# Mutating a nanobody against a DUF2384 domain-containing protein

The landmark of this site is a phenylalanine on a target loop, just after two glycines and close to a helical alanine and a pair of arginines. The target is a DUF2384 domain-containing protein from the Terrabacteria group. Every structure and binding effect here is computed rather than measured.

Target sequence: MADTSILNCGPLVEGLERDLGISIDTIALALAVDRRTVERWRSNQSVPQGKTRERLGELMALRDQLLRTVGPPEQVQEWLRASSRYLGGFTPEEALKAGRIDRVRADLEGLAGGVFL

Starting nanobody: EVQLVESGGGLVQPGGSLRLSCAASGFTFSLYLSAWYRQAPGKGRELVAGILSGTVLHYADSVKGRFTISRDNAKNTLYLQMNSLRPEDTAVYYCAADVGTPSGPPPGWHWGQGTLVTVSS

Numbering runs sequentially along each chain, with no antibody scheme. Initially, the binder's L33, A35, L47, H58 and W109 surround target F90, while its Y37 hydrogen-bonds to the backbone of target G88. Each step mutates the incumbent, meaning the best binder so far.

## Step 1: P106E and W109Y

Both mutations fall in CDR3, where P106 rests against target Y86 and L117, and W109 against F90. Predicted binding is about the same, so neither is kept. Both new side chains only graze the target, but binder P105 and P107 pick up contacts with target Y86, which may compensate.

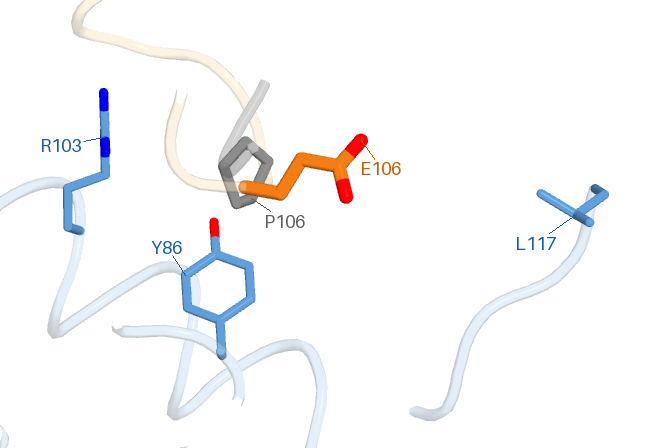
P106E, with the old side chain gray, the new one orange, and target Y86, R103 and L117 blue. Only one of the repeated predictions is pictured each time, with dashes for its possible hydrogen bonds; some don't hold up in repeat predictions, and the text doesn't count them.

## Step 2: G50N

G50 in CDR2 just brushes target F90. The mutant is expected to be a far weaker binder and is dropped. It cannot be placed reliably on the target; plausibly, there is no room for asparagine so close to the phenyl ring.

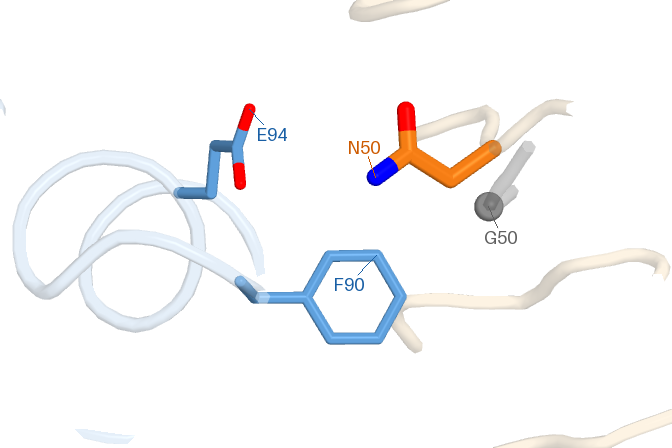
G50N beside target F90 and E94.

## Step 3: D98T and G100D

In CDR3, D98 forms salt bridges with target R100 and R103, both of which G100 skims. The pair underperforms badly in silico and is discarded. No trustworthy pose emerges. Perhaps an acid at 100 cannot replace the one at 98, though either mutation could be responsible.

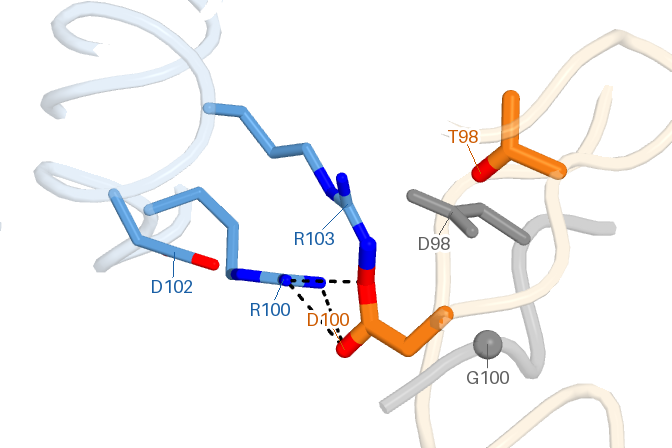
D98T and G100D with target R100, D102 and R103.

## Step 4: G108E

G108 in CDR3 makes glancing contact with target R103. The predicted effect is neutral, and the incumbent stays. Despite the nearby arginine, the glutamate finds no lasting partner, although binder P107 now leans on target R103.

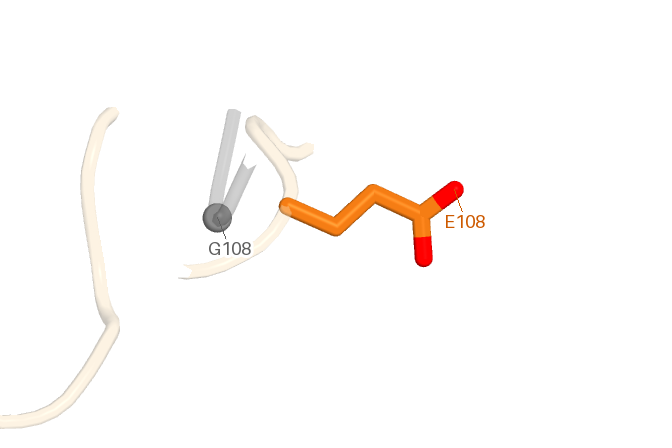
Close-up of G108E on the binder.

## Step 5: D98E

This lengthens the acid that pairs with target R100 and R103. The variant performs on a par with the incumbent in silico, so aspartate remains. Glutamate preserves both salt bridges, suggesting that charge matters more here than exact reach.

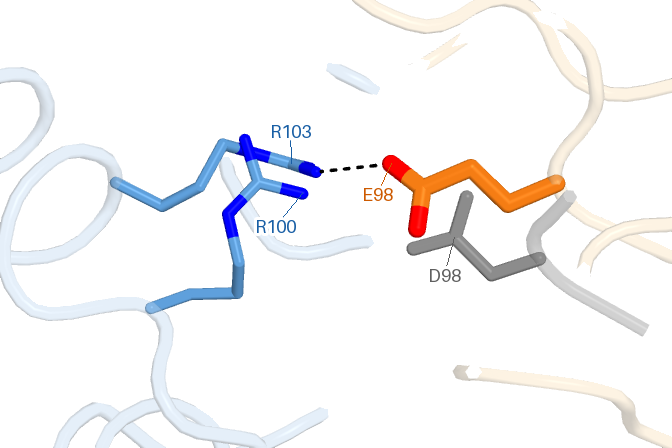
D98E with target R100 and R103.

## Step 6: W109Y

The tryptophan lying against target F90 now changes alone. By the model, the mutant is about as likely to bind, and it is not adopted. Tyrosine hydrogen-bonds to the backbone of target L87, which may offset the lost ring packing.

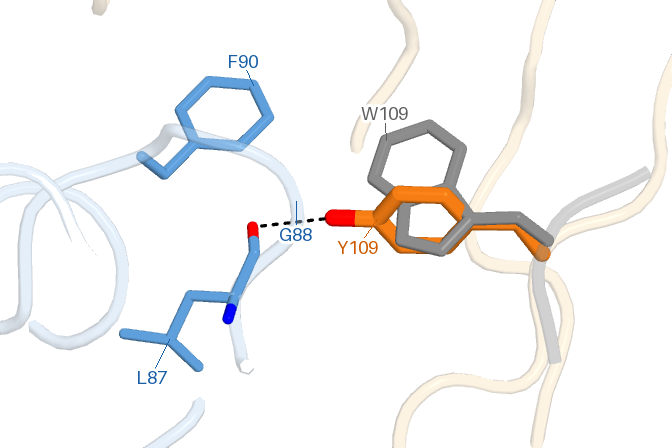
W109Y near target L87, G88 and F90.

## Step 7: G100S and P106Y

Binder G100 sits at the edge of the target's arginine pair, while P106 meets target Y86 and L117. Predicted binding hardly shifts, leaving the incumbent in place. Serine gains a hydrogen bond to target R103, but tyrosine holds no stable contact, so a gain and a loss may cancel.

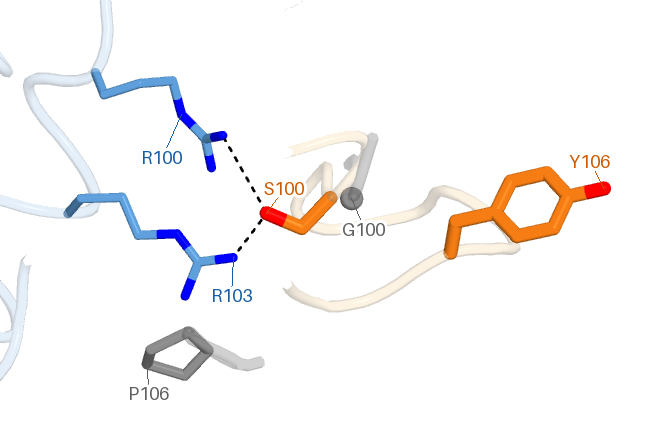
G100S and P106Y with target R100 and R103, the old binder overlaid on the new pose.

## Step 8: L52F and P102Y

L52 in CDR2 sits against target A98, and P102 in CDR3 grazes target R100 and D102. This variant strongly outperforms the incumbent in silico and replaces it.

F52 still covers target A98, which binder L33 now reaches too, while Y102 only brushes target R103. A broad ring may enclose the small alanine better than leucine does, but this step cannot apportion credit between the mutations.

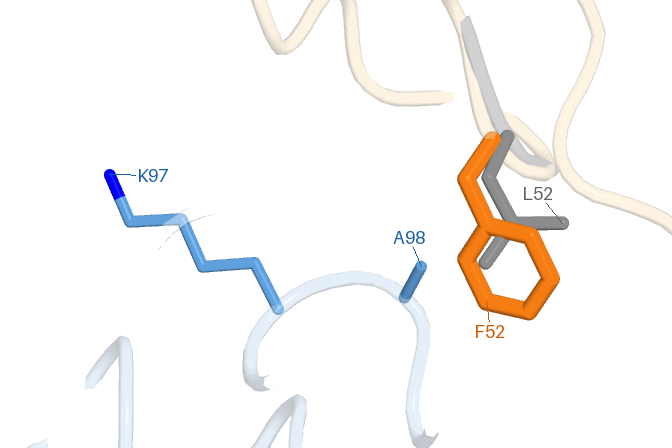
L52F beside target K97 and A98.

## Step 9: G104S

G104 in CDR3 has no persistent target partner. Expected binding is essentially unchanged, and glycine stays. Serine finds no partner either. Binder G100 and Y102 gain contacts with target R100 and D102, respectively, without evident benefit.

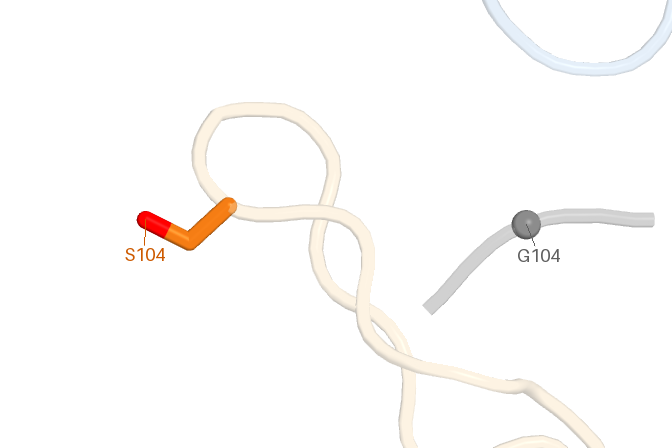
G104S, with the old binder superimposed on the new pose.

## Step 10: F52Y and L57F

These CDR2 residues share target A98, and L57 also touches K97. The double mutant is predicted to bind far worse and is set aside. Y52 stays on A98, whereas F57 shifts to target F90 and E94. The bulkier residue at 57 may fit poorly, though it is not tested alone.

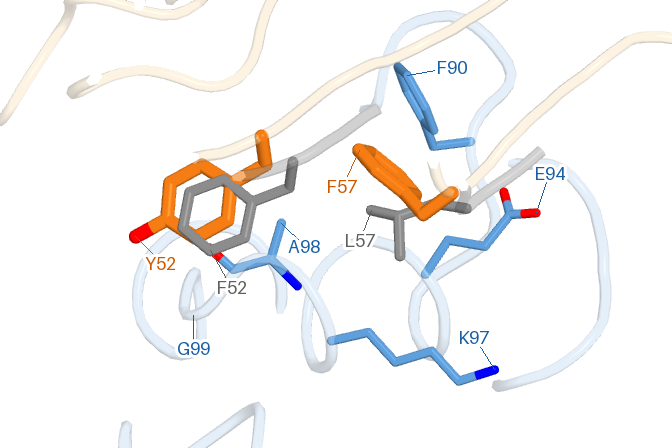
F52Y and L57F with target F90, E94, K97 and A98.

## Step 11: L33Y and P106E

L33 in CDR1 spans target F90 and A98; P106 now only skims target Y86. The predicted effect is strongly negative, so the incumbent stands. There is no dependable pose to inspect. Since P106E is tolerated in step 1, albeit in another background, crowding by tyrosine is the likelier cause.

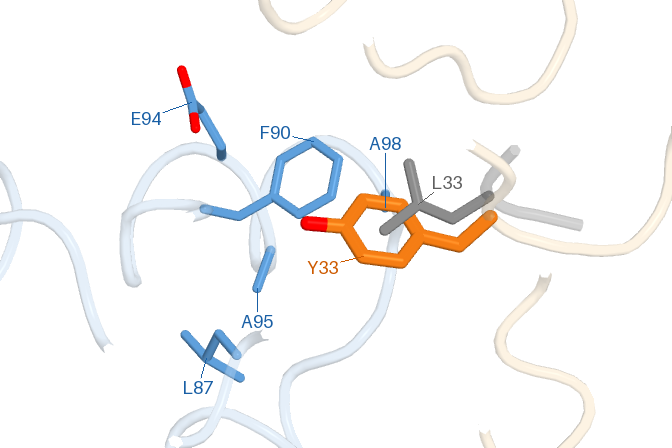
L33Y among target L87, F90, E94, A95 and A98.

## Step 12: P106Y

Here the proline brushing target Y86 is replaced by itself. The mutant is expected to be a comparable binder and is not retained. Tyrosine makes no lasting contact, while binder L57 gains one with target E94. Proline's light touch seems dispensable.

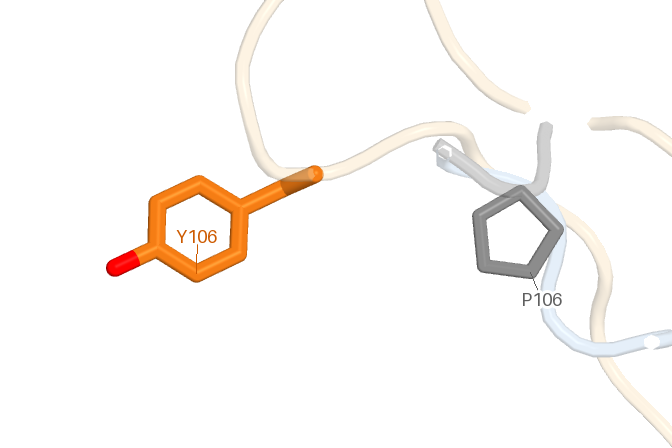
P106Y, with the old binder overlaid on the new pose.

## Step 13: F52Y and Y102E

Binder F52 covers target A98, and Y102 grazes target R103. The result is roughly a tie in silico, so nothing changes. Y52 keeps the alanine contact, E102 has no steady partner, and binder L57 adds target E94. This tolerance points toward L57F as the problem in step 10, and hints that a ring at 52 matters more than one at 102.

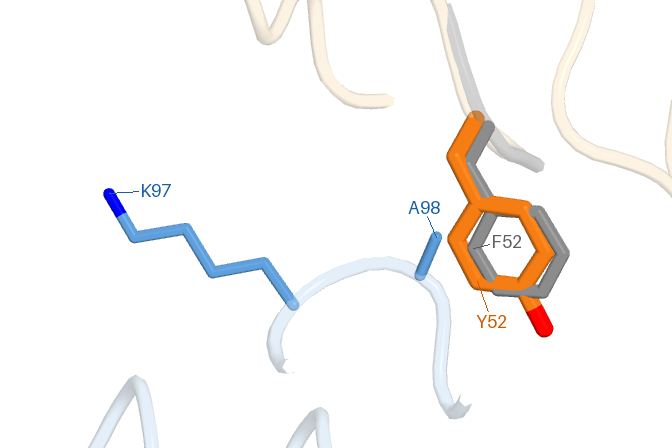
F52Y next to target K97 and A98.

## Step 14: S103G

S103 in CDR3 has no stable contact with the target. The mutant is predicted to bind better and becomes the incumbent.

The backbone of G103 hydrogen-bonds to target D102, the backbones of binder G100 and T101 bond to target R100, and Y102 settles against target R55. Glycine permits backbone angles that other residues disfavor, which probably lets the loop lie closer.

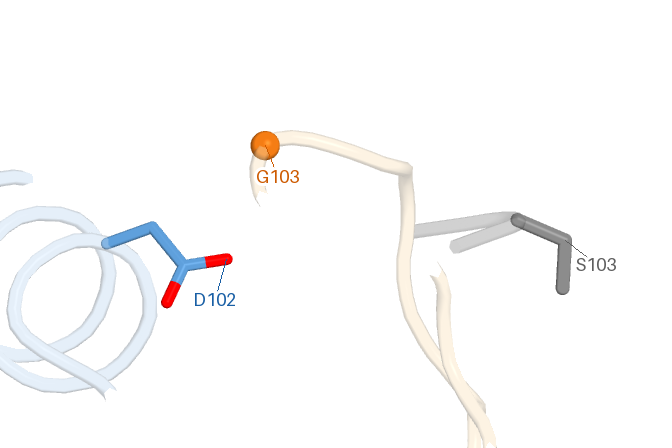
S103G with target D102, the old binder superimposed on the new pose.

## Step 15: G104S

Binder G104 now lightly touches target D102 and R103. By the model, serine makes binding neither more nor less likely, and it is not carried forward. Residue 104 gains a backbone hydrogen bond with target R103; the contacts do not explain why this brings no benefit.

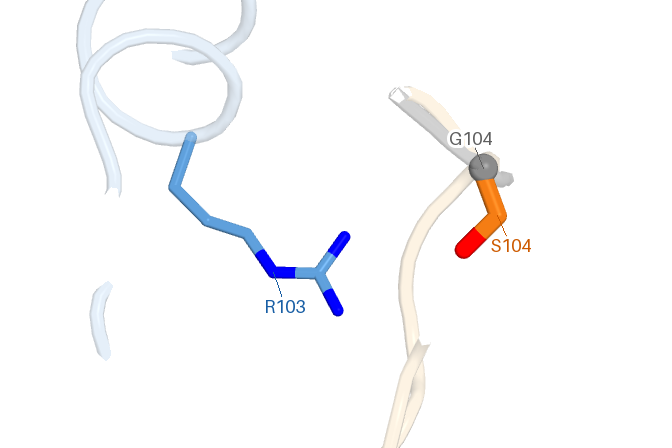
G104S near target R103.

## Step 16: P106K

Binder P106 sits at the fringe of target Y86 and R103. Lysine underperforms in silico, so proline stays. K106 finds no steady partner, and the loop loses its backbone bonds to target R100 and its packing against R55. Since other replacements are tolerated in earlier backgrounds, positive charge near the arginines may be to blame, or the rearranged loop may now need proline's stiffness.

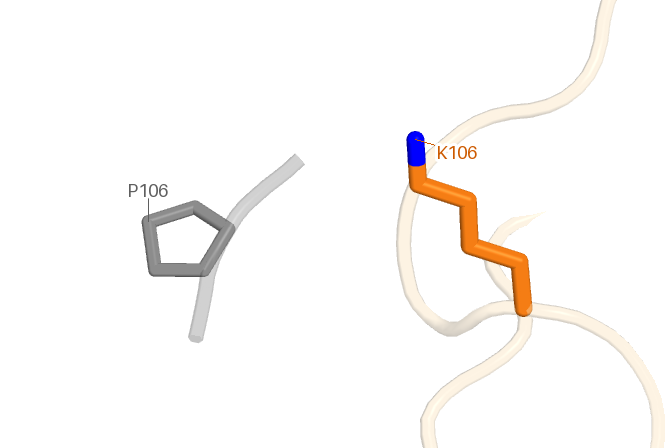
P106K, with the old binder overlaid on the new pose.

## Step 17: D98Y and G103Y

Binder D98 bridges target R100 and R103, and the G103 backbone bonds to target D102. This variant is expected to be a much weaker binder and is rejected. Y98 lies against R103 without salt bridges, Y103 merely skims the target around R55, and binder G100 loses its bond to R100. Lost charge and lost flexibility could both contribute.

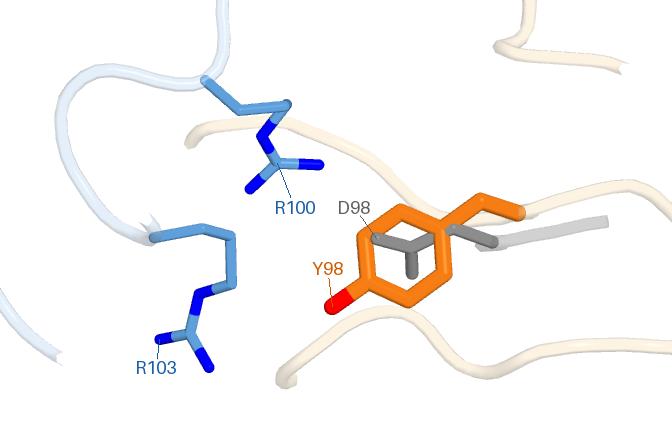
D98Y with target R100 and R103.

## The best design and what this target wants

The best design comes from step 14. It carries L52F, P102Y and S103G, has a confidently modelled interface, and is predicted to bind far better than the start.

Final sequence: EVQLVESGGGLVQPGGSLRLSCAASGFTFSLYLSAWYRQAPGKGRELVAGIFSGTVLHYADSVKGRFTISRDNAKNTLYLQMNSLRPEDTAVYYCAADVGTYGGPPPGWHWGQGTLVTVSS

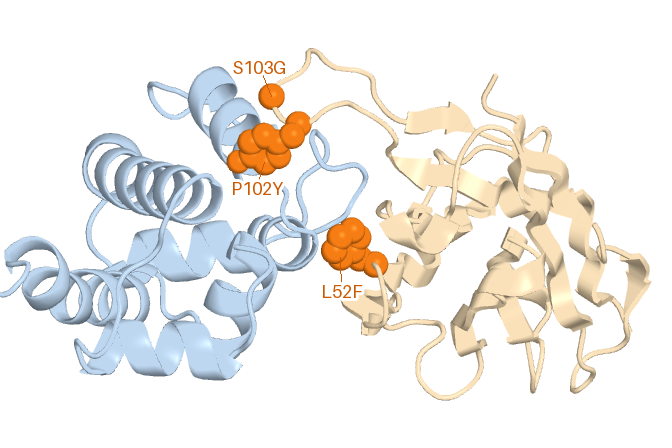
The final complex, with the target pale blue, the binder pale orange and the mutated side chains as orange spheres.

The predictions favor a snug, mostly hydrophobic pocket around target F90, built from binder L33, A35, L47, H58 and W109, with glycine at 50. Hydrogen bonds from binder Y37 to target G88 and from H58 to target E94 line its rim. Over target A98, they favor an aromatic ring at 52 with leucine at 57. Tyrosine appears acceptable at 52 and 109.

In CDR3, the preference is for aspartate or glutamate at 98, facing target R100 and R103, and for glycine at 103, which seems to let the backbone engage target R100 and D102. In the final model, binder Y102 lies against target R55, E58 and D102 and hydrogen-bonds to E58, though its own contribution is not isolated.

The predictions argue against asparagine at 50 and lysine at 106. Less certainly, because the evidence comes from paired mutations, they also discourage bulky rings at 33 or 57 and removal of the acid at 98.